The starting design was an antibody Fv modelled against a PadR family transcriptional regulator from Eubacteriales. It sat with its heavy chain over the start of a target helix and the neighbouring strands, and its light chain against the end of another helix and the loop beyond. All structures and effects on binding described here came from a predictive model, not from laboratory measurement.

Target sequence: MELKLEQQFKKGALEMVLLSLIARQRSYGYELISRLQREGGGLFQETKEGTLYPILYRLEDEGLIESELASDSGRRVKKYYQITDLGLSALTERKSFWQSYKKVIDRLLEDAL

Starting design: VH: EVQLQQSGAELVKPGASVKLSCKASGYTYKYDATHWVKQRPGQGLEWIGLIVPEVGKAYYNEKFKTRATLTVDKSSSTAYMQLSSLTSEDSAVYYCARNLKFVPGRLLGVWGTGTTVTVSS VL: QIVLTQSPALMAASPGEKVTITCSVSSSISTYYLHWYQQKSETSPKPWIYGTSKLASGVPIRFSGSGSGTSYSLTISSLEAEDAATYYCQQSRSLPYTFGGGTKLEIK

Numbering runs sequentially along each chain; H: and L: mark the binder's heavy and light chains, and unprefixed residues belong to the target. Asp85 lay at the centre, hydrogen-bonded to H:His35, H:Asn99 and L:Tyr97 and salt-bridged to H:Arg106. H:Tyr31, H:Val52 and H:Lys57 surrounded Leu86, while the light chain met Ala23, Arg24 and Arg26. Each mutant was compared with the parent, the best design up to that point.

H:Y59Q/H:F102H left predicted affinity about the same. In CDR-H2, H:Tyr59 had rested against Ser89 and Thr92; glutamine gave up Thr92 but hydrogen-bonded to Ser89 and Glu93, perhaps an even trade. Neither residue at H:102 touched the target consistently. The parent was kept.

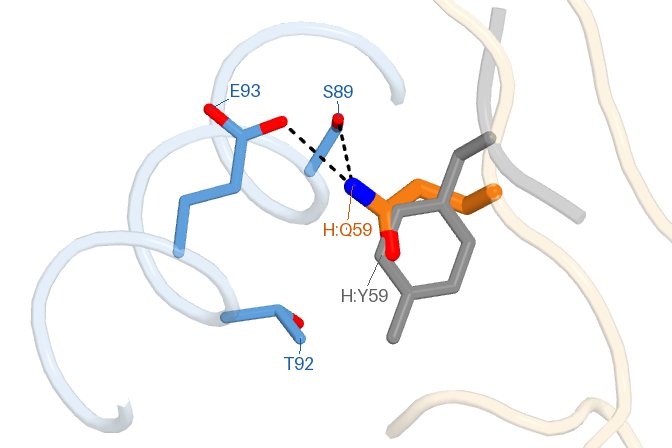
H:Y59Q near Ser89, Thr92 and Glu93, with the old side chain gray, the new one orange and target residues blue. Throughout, dashed lines are the polar contacts of just the one model drawn; the text follows the consensus of the predictions, so the two can differ.

H:Y31L/H:N99K came out far behind in the prediction and was discarded. H:Tyr31 in CDR-H1 had covered Glu62, Gly63 and Leu86, and H:Asn99 in CDR-H3 had bonded to Asp85. The mutant could not be placed reliably on the target, so its contacts offered no explanation, and neither edit could be blamed alone.

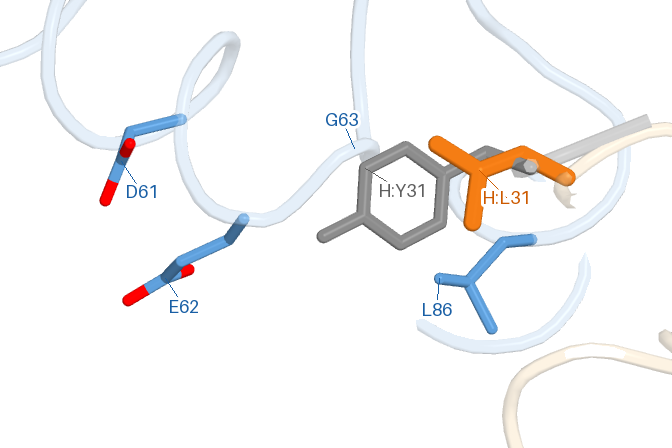
H:Y31L with Asp61, Glu62, Gly63 and Leu86.

With H:A33G, predicted affinity increased, and the mutant became the parent. The CDR-H1 alanine had pressed against Asp85, whereas glycine hydrogen-bonded to it through the backbone. H:Tyr31 gained a backbone bond with Asp85 and contact with Thr84, and H:Tyr29 reached Glu66, although L:Tyr97 lost its bond. Removing the methyl group probably let the loop settle closer.

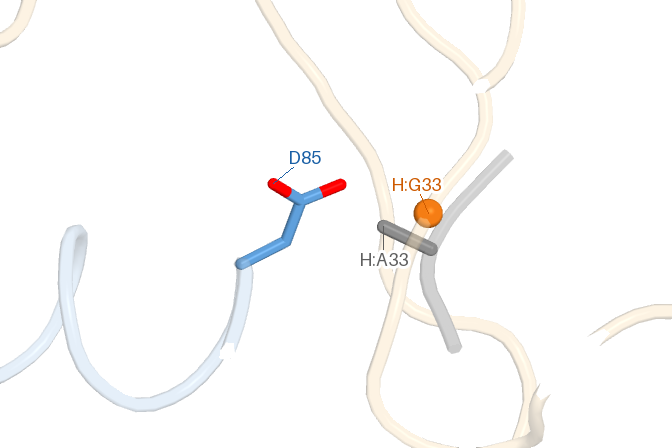
H:A33G beside Asp85.

H:D32Q was less likely to bind, by the model, and was set aside. Glutamine removed a CDR-H1 negative charge near Glu66 and Asp85, kept the bond to the Asp85 backbone and touched Thr84. However, H:Tyr29, H:Lys57 and H:Tyr59 lost contact with Glu66, Leu86 and Ser89, respectively, which may have outweighed the relief of repulsion in this parent.

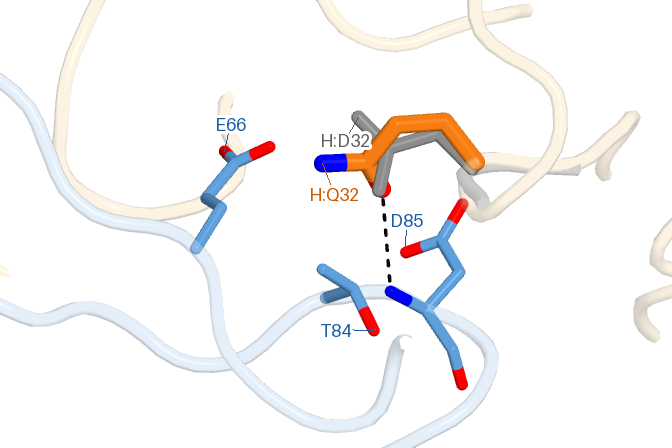
H:D32Q among Glu66, Thr84 and Asp85.

Predicted affinity decreased with H:N99G/L:L95R, so the parent stayed. Glycine lost what had become a marginal contact with Asp85. In CDR-L3, leucine had leaned on Leu88 and Ser89; arginine retained Leu88 and bonded to Ser89 and the Asp85 backbone. These new bonds apparently did not offset losses elsewhere, including the backbone bond between H:Tyr31 and Asp85.

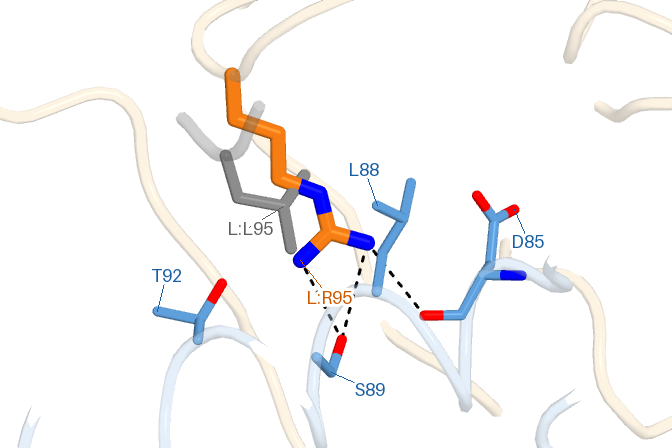
L:L95R near Asp85, Leu88, Ser89 and Thr92.

H:N99R finished level in the prediction and was not adopted. Where asparagine had only grazed Asp85, the longer arginine formed a salt bridge with Glu66 and bonded to the Ile83 backbone. H:Tyr31 again lost its backbone bond to Asp85, possibly cancelling the gain. A large, positive side chain was therefore tolerable here, at least in this parent.

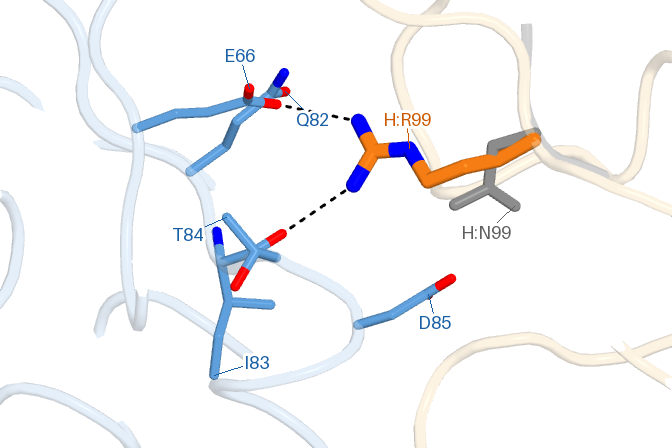
H:N99R with Glu66, Gln82, Ile83, Thr84 and Asp85.

H:Y29W was about as likely to bind as the parent, by the model, and was left out. The CDR-H1 tyrosine had touched and hydrogen-bonded to Glu66, while tryptophan made no lasting contact. The bond between H:Tyr31 and Asp85 also disappeared. The contacts did not explain why these losses cost so little.

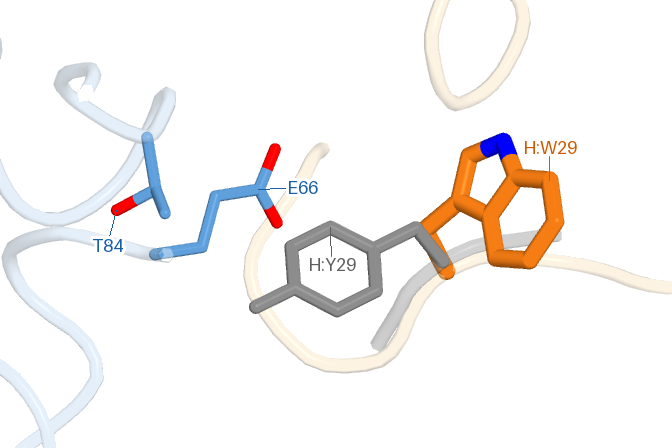
H:Y29W near Glu66 and Thr84.

H:F102Y/L:Y32D came out ahead in the prediction, and both edits were carried forward. In CDR-L1, tyrosine had simply lain against Arg26, whereas aspartate formed a salt bridge with it. In CDR-H3, phenylalanine had contacted Glu68, which tyrosine only brushed. Charge pairing was the more evident explanation, but neither edit was tested separately.

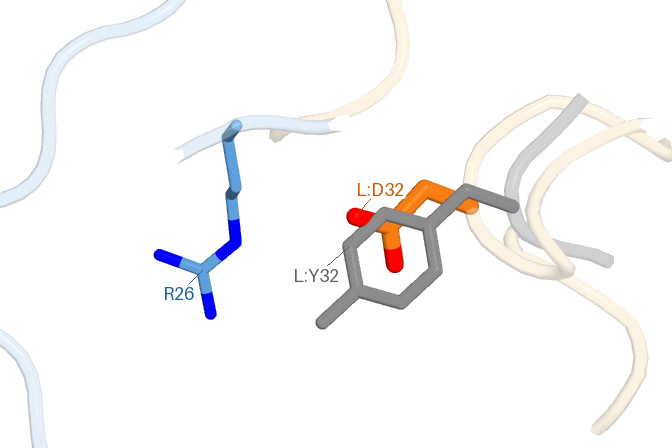
L:Y32D beside Arg26.

By the model, H:Y31S/L:R93M was less likely to bind, and it was dropped. Serine kept the tyrosine's contacts with Gly63, Thr84 and Leu86 and added a backbone bond to Asp85. Methionine in CDR-L3 still touched Arg24, without arginine's repelling charge. Both changes looked harmless locally, but H:Asp32 let go of Asp85 and H:Val55 of Leu86, suggesting a cost to their neighbours.

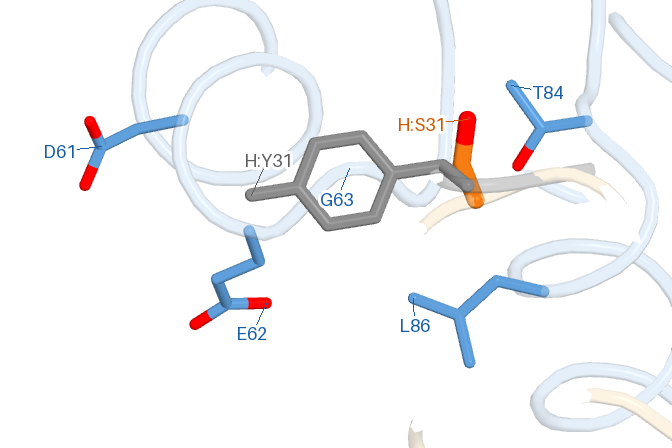
H:Y31S with Asp61, Glu62, Gly63, Thr84 and Leu86.

Predicted affinity increased with H:D32Q/H:V55N, which became the parent. Glutamine again removed the charge near Glu66 and Asp85 while keeping its bond to the Asp85 backbone. In CDR-H2, asparagine preserved valine's contact with Leu86 and added a hydrogen bond to Ser89. H:Tyr29 bonded to Glu66, H:Tyr31 reached Glu62 and H:Glu54 met Leu86, while L:Leu95 left Leu88 and Ser89. Because H:D32Q alone had fallen behind in an earlier parent, the gain probably depended on H:V55N, the intervening edits or both.

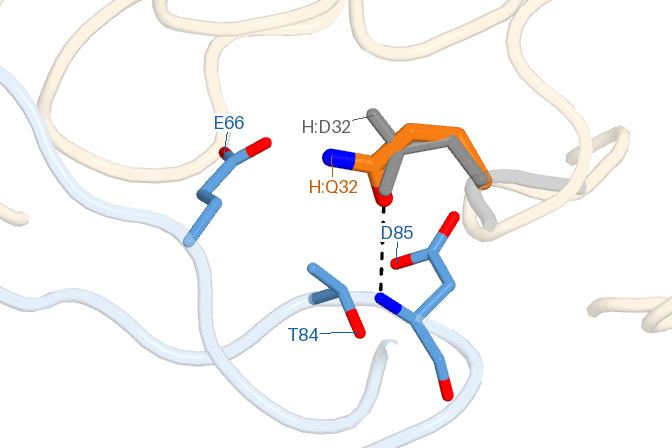
H:D32Q in relation to Glu66, Thr84 and Asp85.

L:Y33F made no real difference to predicted affinity, and the tyrosine stayed. This CDR-L1 residue had touched Ala23 and Arg24 and bonded to the Ala23 backbone. Phenylalanine, lacking the hydroxyl, lay against Arg24 and Gln25 instead, suggesting that the hydrogen bond was dispensable.

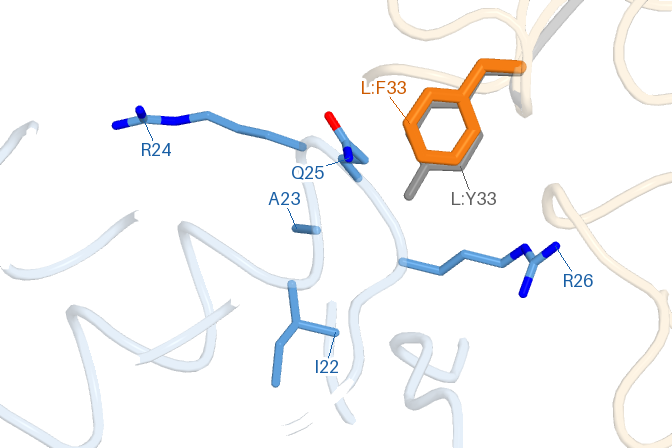
L:Y33F along Ile22, Ala23, Arg24, Gln25 and Arg26.

H:Y59W came out behind in the prediction and was not kept. By now the tyrosine was hydrogen-bonded to Ser89 and Glu93 as well as touching Thr92; tryptophan retained only Thr92. Together with the earlier glutamine mutant, which made such bonds and held level, this suggested that polar contact with the helix mattered more than ring size.

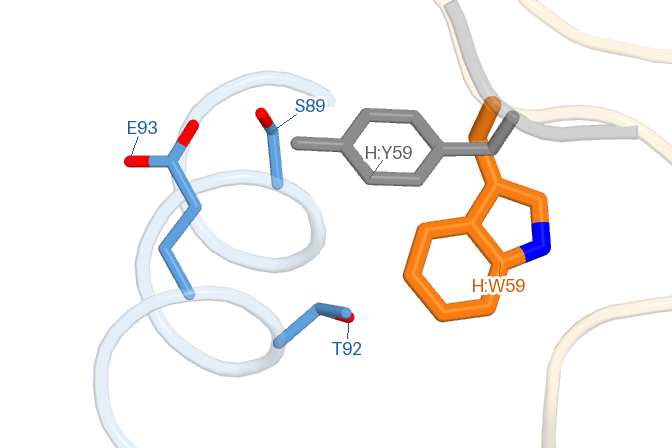
H:Y59W facing Ser89, Thr92 and Glu93.

For H:V103S/L:S30N, predicted affinity decreased, leaving the parent in place. Serine in CDR-H3 kept valine's backbone bond to Gln82, and asparagine in CDR-L1 added a hydrogen bond to the existing contact with Gln25. H:Arg106 also gained a bond to the Ala23 backbone. The contacts did not account for the decline.

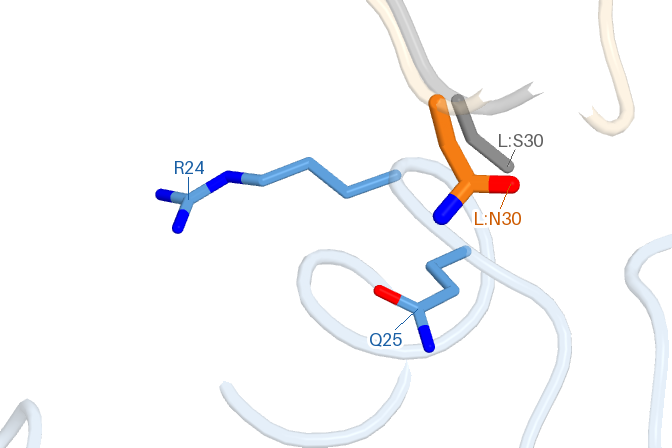
L:S30N near Arg24 and Gln25.

H:L50P was less likely to bind, by the model, and was rejected. Leucine in CDR-H2 had sat against Asp85, but proline made no steady contact, and H:Tyr59 lost its side-chain bonds to Ser89 and Glu93. Proline restricts the backbone and lacks an amide hydrogen, so it may have distorted the structure supporting that tyrosine.

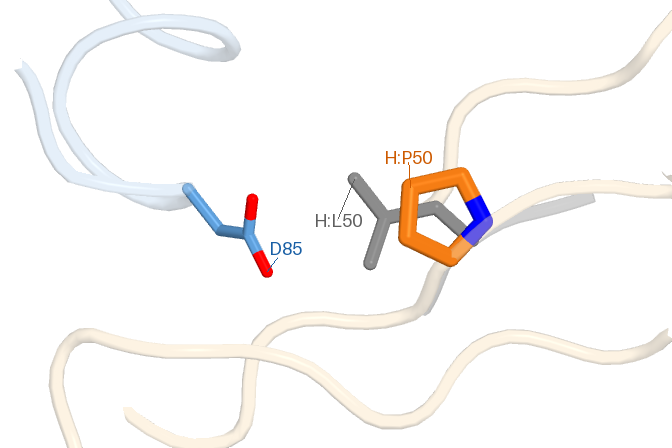
H:L50P beside Asp85.

H:Y29W/L:R93K fell behind in the prediction and was discarded. Tryptophan lost tyrosine's hydrogen bond to Glu66, and lysine lost arginine's contact with Arg24, although H:Pro104 reached Arg26 and L:Tyr33 bonded to the Ile22 backbone. H:Y29W alone had been neutral, which cast suspicion on L:R93K, but the parent had changed since then.

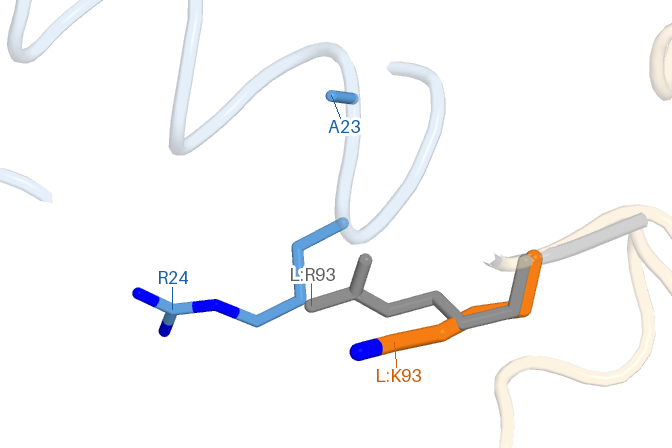
L:R93K near Ala23 and Arg24.

The best design overall carried H:D32Q/H:A33G/H:V55N/H:F102Y/L:Y32D. It came out far ahead of the start in the prediction, with a confidently modelled interface.

Final design: VH: EVQLQQSGAELVKPGASVKLSCKASGYTYKYQGTHWVKQRPGQGLEWIGLIVPENGKAYYNEKFKTRATLTVDKSSSTAYMQLSSLTSEDSAVYYCARNLKYVPGRLLGVWGTGTTVTVSS VL: QIVLTQSPALMAASPGEKVTITCSVSSSISTDYLHWYQQKSETSPKPWIYGTSKLASGVPIRFSGSGSGTSYSLTISSLEAEDAATYYCQQSRSLPYTFGGGTKLEIK

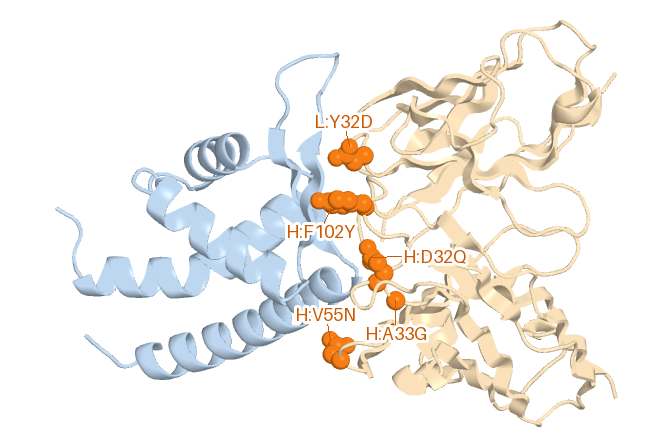
The whole final complex, with the target pale blue, the binder pale orange and side chains that differ from the start as orange spheres.

For this target, the predictions favored a close fit around Asp85 and Leu86. Glycine at H:33, the only edit to win on its own, offered Asp85 a backbone hydrogen bond, alongside polar H:His35 and H:Asn99 and nonpolar H:Leu50 and H:Val52. Tyrosine at H:31 spanned Glu62 to Leu86; smaller residues there lost, though only ever in paired edits. Along the helix, the model favored hydrogen-bonding side chains at H:55 and H:59 for Ser89 and Glu93, with glutamine at H:32 helpful only in combination. On the other flank, it favored an acid at L:32 opposite Arg26, introduced together with tyrosine at H:102, and accepted either tyrosine or phenylalanine at L:33.

The predictions argued against proline at H:50 and tryptophan at H:59 and, less certainly, against replacing L:Arg93, despite its like-charged neighbour Arg24. An added hydrogen bond or a removed repulsion was not enough by itself to raise predicted affinity, and often came with lost contacts elsewhere.